# Shaping a nanobody interface against a PqqD family protein

The target is a PqqD family protein from Streptomycetaceae.

Target sequence: MREDEEMWTRVRPVSGVTGSVGAGGTLELRRDATGARWTGGASAAAMWIALQQHGWRLDATAIDLGRAWGMDPLLVRVALGRWVDELLEQGVVEDASEPCLRNNPPGGLSEQS

Starting nanobody, numbered sequentially along the chain: DVQLVESGGGLVQPGGSLRLSCAASGFTLSTYVVSWFRQAPGKEREFIGAIAWSIGLTYYAVSEKGRFTISRDNSKNTLYLQMNSLRPEDTAVYYCAAGRGGVLLVYAEDYDYWGQGTLVTVSS

Modelled complex:
């Protein structure tokens, strides 16, 4: 479990990942460069669409889905968070929380140098 | 050989209570979300509530809040629905269903296995 998992509040699709919703209401996610695919059911499709509609912010998404589903938004936030954790592990989305929540390397030495 | 079987339906007066059971055979529910739906005559199937079996998380449609309770008996591989303060509008066929692919499954299309249903009639 990552230390910064408890601090992130927003994600974004990794570059080159596209999502679509099929006629049956199912979700398909695809990495364009490799053709890798992930699939989900109707609830996954609804979560993906709602994330897009709310700028990929988890709290706002959970409130909207709670209203749409007639469910406690705190329960939805827990379930949404677990689903997003899986997407993070699969490299489908990445952390896009506010910059002040991310570690910045010290000057001169960084992992990217 | 995978089956879900509902039981416990019947005729009950308004204000009464019933407990429905859903027994699984041919598989264990440990990796499933297991839910109750109902379908009144001439209506579409309606989500009532579910349990994510592995973590014990239960959740319900707001319209049923406080009257219905979902529980499980892991040793019997059985899901229950306790219904209290029943009203004529609760008259329906009650189905249990099991699905995978997440913790929160609210649409009928999310579910792979369905029982045959048990009829609940609420009438004076």

All structures and binding effects here are computational predictions, with no experimental measurements behind them.

## CDR3 near the target's A42, CDR2 near its R82

The first variant puts E109F on the binder, and predicted affinity decreases relative to the starting design. The CDR3 glutamate only grazes the target's A42, yet with phenylalanine the binder cannot be placed reliably. So light a contact does not explain the loss.

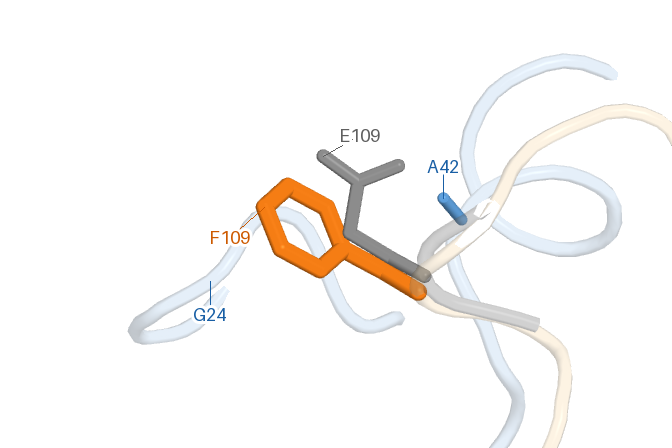
E109F near the target's G24 and A42, with the old side chain in gray, the new one in orange and target residues in blue. Throughout, dashed lines are the polar contacts of just the one model drawn; some don't hold up in repeat predictions, and the text doesn't count them.

In the I55D variant, the modelled interaction is strengthened. The CDR2 isoleucine rests against the target's R82, whereas aspartate forms a salt bridge with it, and the binder's V103 also gains contact with that arginine. Giving the positive charge an acidic partner is the likely benefit. This becomes the current lead.

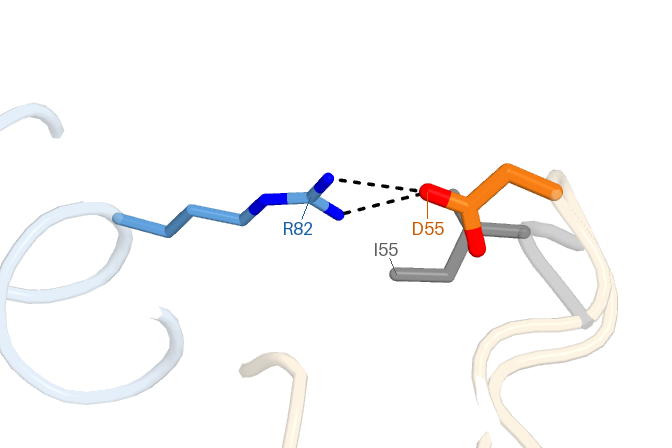
I55D beside the target's R82.

The predicted affinity of the Y107F variant comes out behind the current lead. In CDR3, Y107 lies against the target's A42, S43, A46 and W69 and hydrogen bonds to W69. Phenylalanine keeps the ring but loses that bond and the A46 contact, suggesting that the hydroxyl matters.

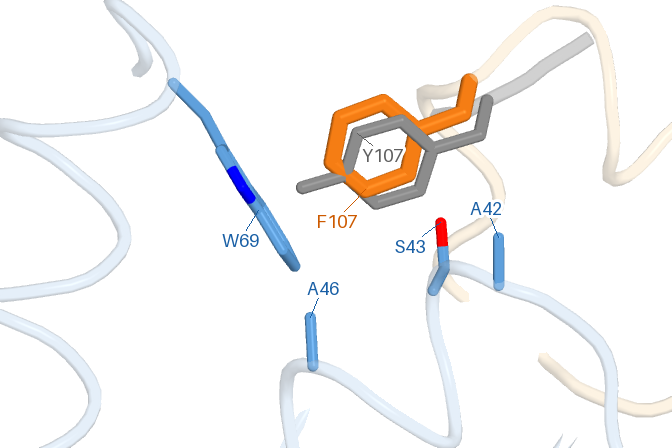
Y107F among the target's A42, S43, A46 and W69.

For Y59D+E109D, the computed result is roughly parity with the current lead, which stays in place. In CDR2, aspartate 59 keeps the tyrosine's contact with the target's M71 and adds L75, while the binder's F47 also reaches M71. Shortening residue 109 gives up its faint touch on the target's A42. These changes may be minor or may offset each other.

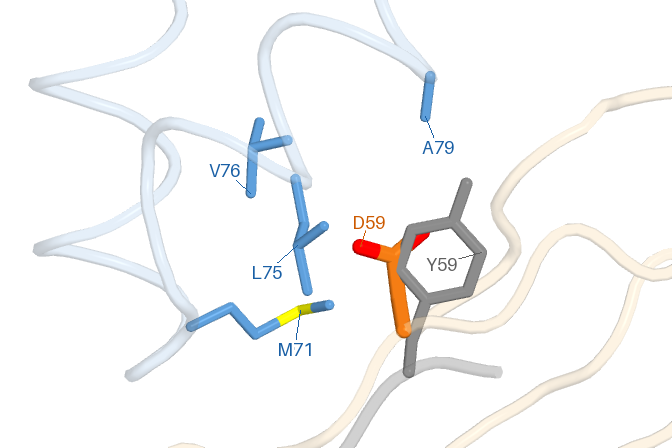
Y59D with the target's M71, L75, V76 and A79.

With L57D+G102S on the binder, predicted affinity increases, and both mutations are carried forward. The CDR2 leucine only skims the target's V78 and R82, but aspartate makes a salt bridge to R82. In CDR3, a glycine that brushes the target's E86 becomes a serine lying against W83. Either the charge pairing or the added surface could be responsible.

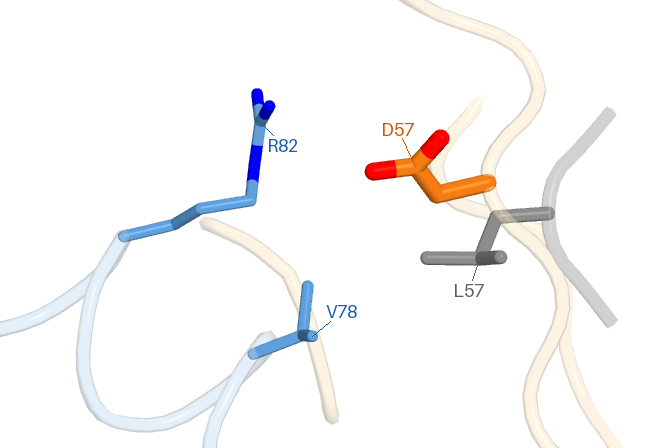
L57D beside the target's V78 and R82.

## CDR3 along the target's helices

In the D110F variant, the modelled interaction is greatly weakened, and no dependable binding arrangement emerges. The binder's D110 hydrogen bonds to the backbone of the target's A42 and S43 and to the S43 side chain. A carboxylate suits the exposed backbone NH groups at the start of a helix, and phenylalanine cannot replace those bonds.

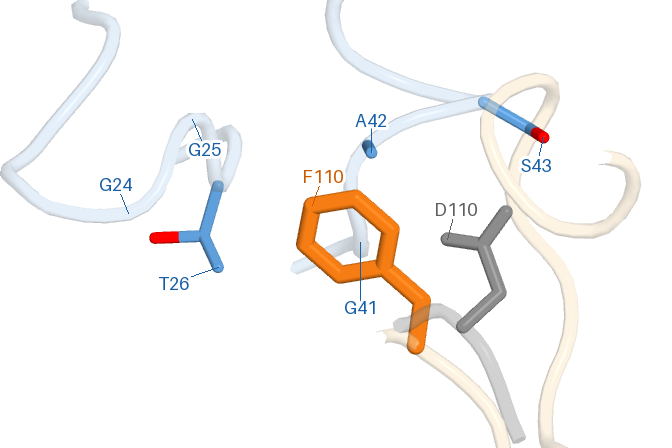
D110F laid onto the earlier design's pose, with the target's G24, G25, T26, G41, A42 and S43.

The predicted affinity of T31D+V103T comes out ahead, making it the current lead. Residue 31 in CDR1 has no persistent target contact before or after. At 103, valine touches the target's A79 and R82, while the similarly sized threonine hydrogen bonds to the A79 backbone and leans on W83. That bond is a plausible source of the gain, though neither mutation is tested alone.

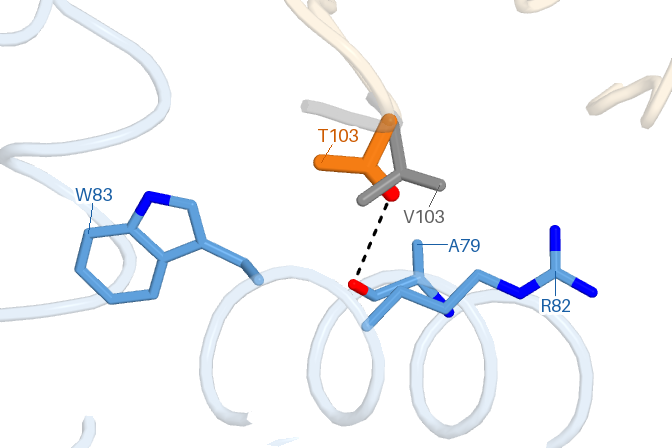
V103T with the target's A79, R82 and W83.

For Y107K, the computed result is a large loss relative to the current lead. Tyrosine spans the target's A42, S43, A46 and W69, but the lysine variant has no trustworthy placement. A flexible, charged chain is probably a poor substitute for a broad ring on this mostly nonpolar patch.

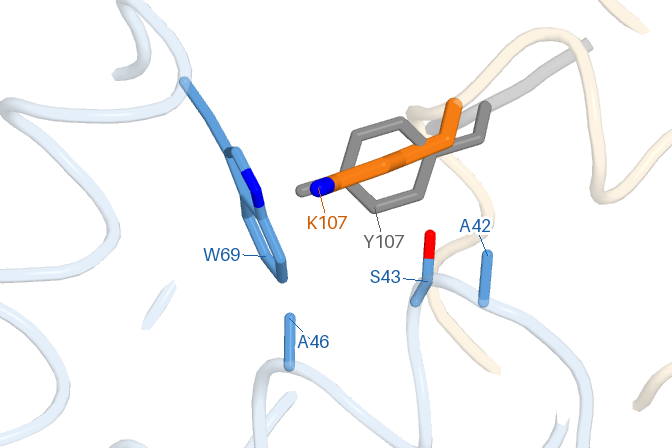
Y107K among the target's A42, S43, A46 and W69.

With Y59A+Y107L on the binder, predicted affinity drops sharply. Y59 now sits against the target's L75 and A79, whereas alanine scarcely reaches M71 and L75. Leucine 107 retains only the target's A42 and loses the hydrogen bond to W69. Both sites give up an aromatic ring, so the cost cannot be assigned to either alone.

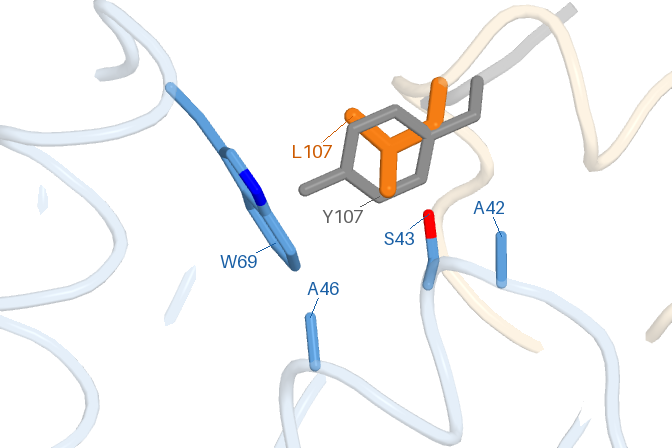
Y107L with the target's A42, S43, A46 and W69.

In the L105N variant, the modelled interaction is much weaker. Both side chains make only glancing contact with the target's S43, but the binder's T103 loses its hydrogen bond to the target's A79 backbone. The leucine may help hold CDR3 in shape, which would make it important despite its small direct role.

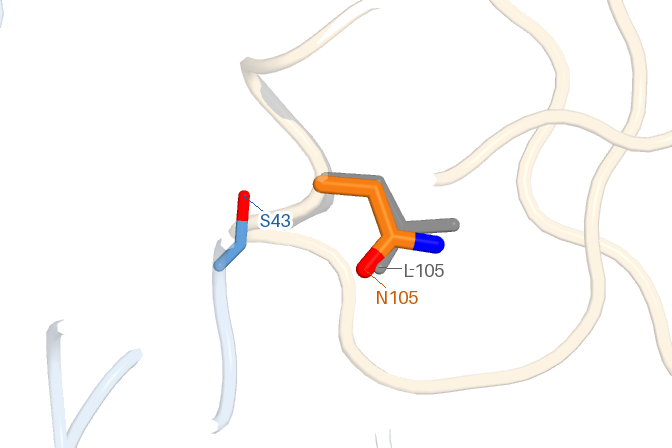
L105N near the target's S43.

The predicted affinity of Y107R+D110N comes out far behind the current lead, and the bound arrangement is uncertain. The variant removes both the ring that meets the target's W69 and the negative charge beside its A42 and S43. Asparagine can still hydrogen bond, but its own effect cannot be separated from the arginine's.

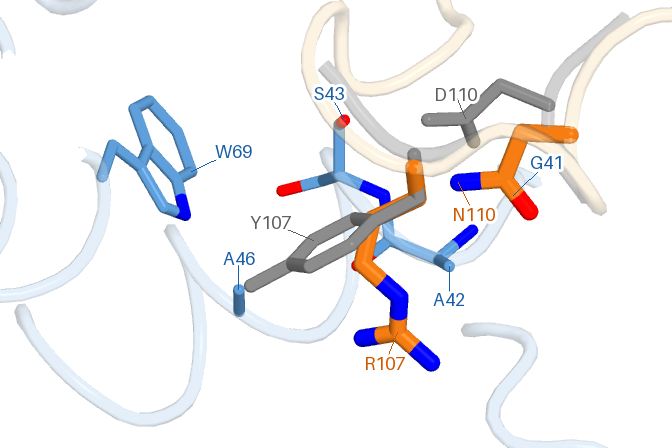
Y107R+D110N laid onto the earlier design's pose, with the target's G41, A42, S43, A46 and W69.

For V106G, the result is a steep loss in computed binding, with no reliable model of the complex. Valine rests on the target's W69 while its backbone hydrogen bonds to S43. Glycine could in principle keep that bond, so lost side-chain packing or a more flexible loop is the likely problem.

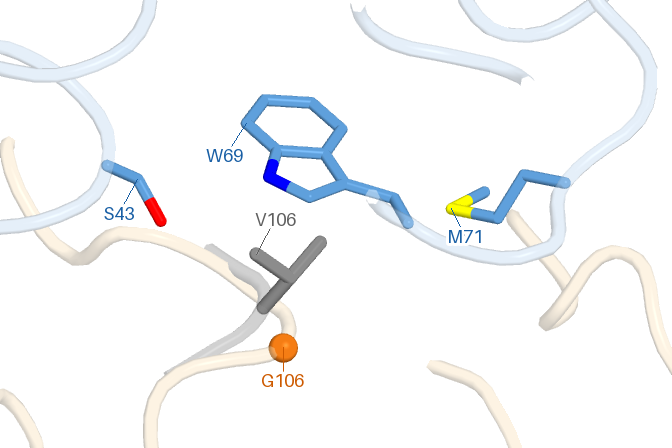
V106G laid onto the earlier design's pose, with the target's S43, W69 and M71.

## CDR2 and its neighbors in CDR3

With Y59L on the binder, predicted affinity falls far below the current lead. Tyrosine contacts the target's L75 and A79, while leucine contacts M71 and L75. CDR3 changes too: V106 gains the target's M71, but L104 loses it, T103 loses its bond to the target's A79, and D110 no longer nestles against A42. Aspartate at 59 is tolerated in an earlier lead alongside E109D, so the tyrosine's value may depend on its surroundings.

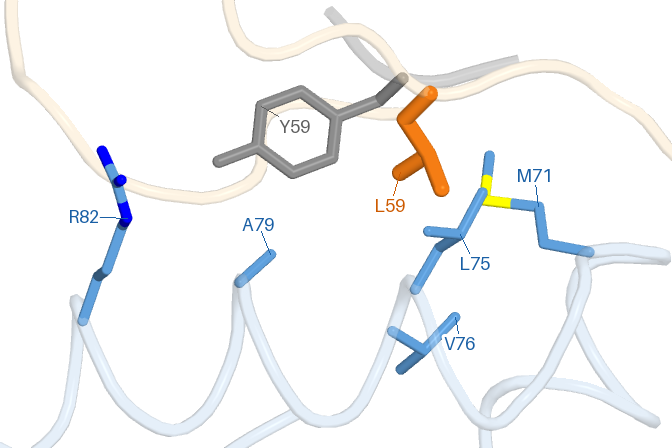
Y59L with the target's M71, L75, V76, A79 and R82.

In the D57N+Y107R variant, the modelled interaction is severely weakened, and the binder's position is unresolved. Asparagine lacks the charge for D57's salt bridge to the target's R82, and arginine replaces the ring beside the target's W69. Either change could contribute.

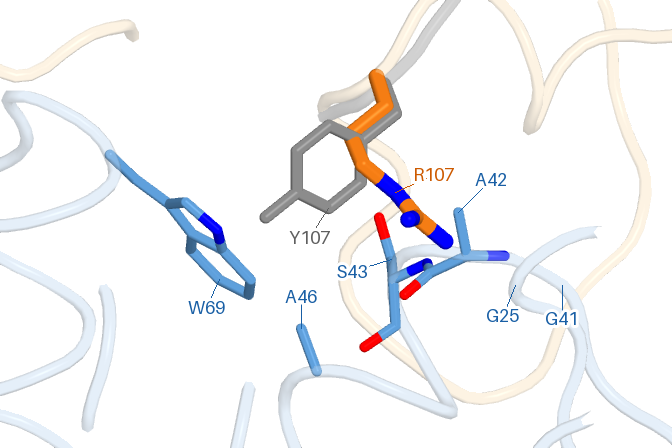
Y107R laid onto the earlier design's pose, with the target's G25, G41, A42, S43, A46 and W69.

The predicted affinity of A52R+D57L+L104I comes out far behind. Alanine 52 has no lasting target contact, whereas arginine presses against the target's R82, bringing like charges together. Leucine 57 trades the salt bridge for faint contacts with the target's L75, V78 and R82. Isoleucine 104 keeps leucine's contacts with the target's W69, M71 and A79, although the binder's Y59 loses A79. Swapping attraction for repulsion at R82 seems the likeliest cause.

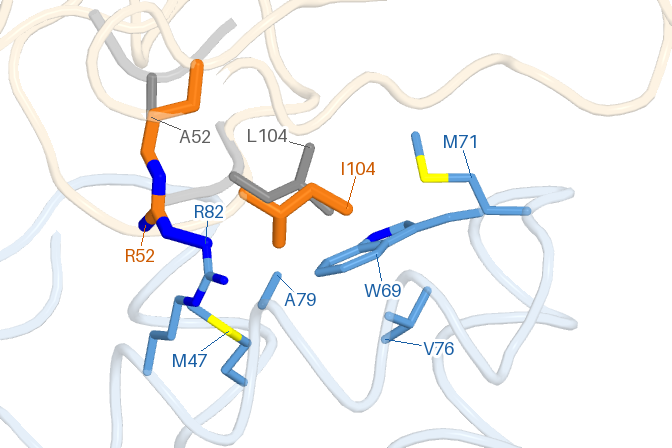
L104I and A52R with the target's M47, W69, M71, V76, A79 and R82.

For D57L+V106F+Y107D, the computed result is a heavy loss, and the complex is too uncertain to show new contacts. The variant removes an acid paired with the target's R82, adds bulk beside its W69 and replaces the binder's Y107 ring with a short, charged group. Any of these could disturb the fit.

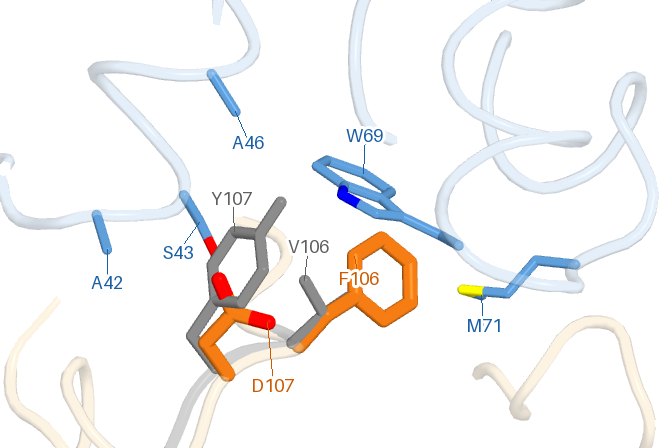
Y107D and V106F laid onto the earlier design's pose, with the target's A42, S43, A46, W69 and M71.

With Y59I+V106L+Y107F on the binder, predicted affinity decreases greatly, and no convincing placement is found. The original residues cover the target's L75, A79, W69 and the patch around S43. All the replacements are hydrophobic, which suggests that hydrophobicity alone cannot stand in for the original shapes and Y107's hydroxyl.

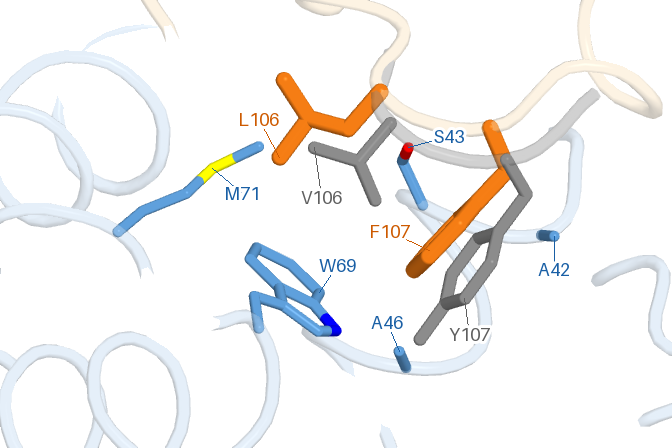
Y107F and V106L with the target's A42, S43, A46, W69 and M71.

In the T103L+Y107L variant, the modelled interaction is far weaker. Leucine 103 still meets the target's W83 but has no hydroxyl for the A79 backbone, and leucine 107 keeps only the target's A42. Elsewhere on the binder, D55 loses its salt bridge to the target's R82, Y59 loses A79, L104 exchanges M71 for V76, and V106 picks up M71. The lost hydrogen bonds may help align the wider interface.

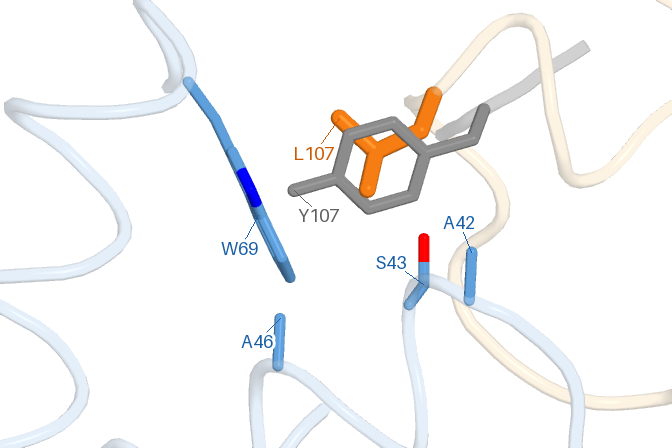
Y107L beside the target's A42, S43, A46 and W69.

The predicted affinity of A52V+D55G+T58I comes out ahead, and it becomes the current lead. Residue 52 has no consistent target contact in either form, and residue 58 only brushes the target's L75 before and after. Glycine 55 gives up a salt bridge to the target's R82, so the contacts do not explain the gain. With D57 paired to that arginine, the acid at 55 may have become dispensable.

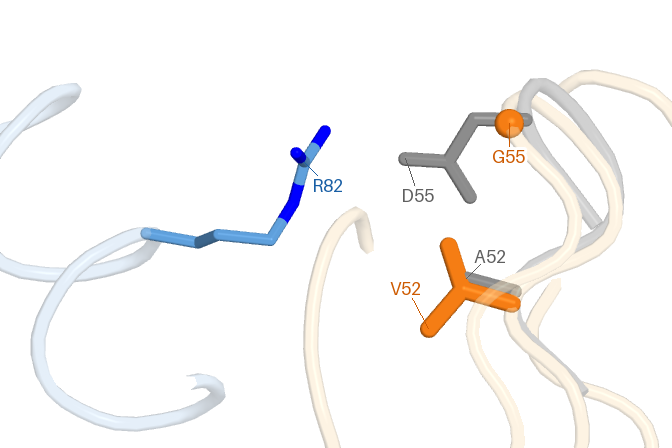
D55G and A52V near the target's R82.

## The whole interface

This last variant is the best overall and is predicted to bind far better than the starting design. Relative to the start, it carries T31D+A52V+I55G+L57D+T58I+G102S+V103T.

Final sequence: DVQLVESGGGLVQPGGSLRLSCAASGFTLSDYVVSWFRQAPGKEREFIGAIVWSGGDIYYAVSEKGRFTISRDNSKNTLYLQMNSLRPEDTAVYYCAAGRGSTLLVYAEDYDYWGQGTLVTVSS

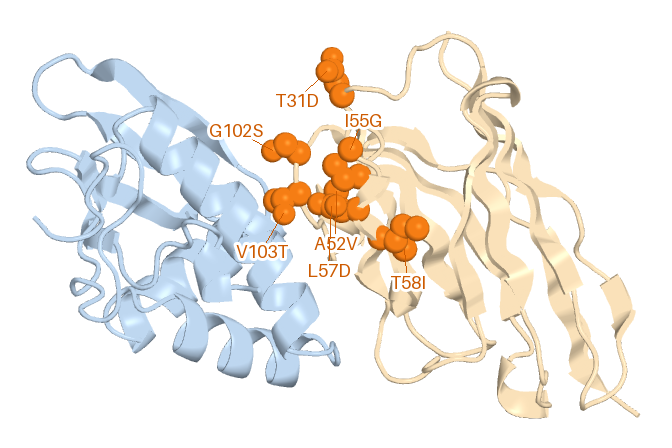
The final complex, with the target in pale blue, the binder in pale orange and the side chains that differ from the start as orange spheres.

Around the target's A42, S43, A46 and W69, the predictions favor a binder with tyrosine at 107, supplying both ring and hydroxyl, and aspartate at 110 to accept hydrogen bonds. Valine suits 106, and leucine suits 105 despite making little contact. The binder's L104 and Y59 together cover the target's hydrophobic W69, M71, L75 and A79. Framework residue V62, never varied, adds a backbone hydrogen bond with the target's G70.

Along the target helix carrying R82, the predictions favor an acid in CDR2, with D57 filling that role in the final design. Small hydroxyl-bearing residues in CDR3 also appear to fit: T103 bonds to the target's A79 backbone, and S102 ends up bonded to its E86. Each of these arrives with another mutation, so their individual worth is an inference.

The predictions argue against replacing Y107, putting phenylalanine at 109 or 110, or using asparagine at 105, glycine at 106 or leucine at 59. Positive charge facing the target's R82 also looks unfavorable, although that evidence comes from a combined variant.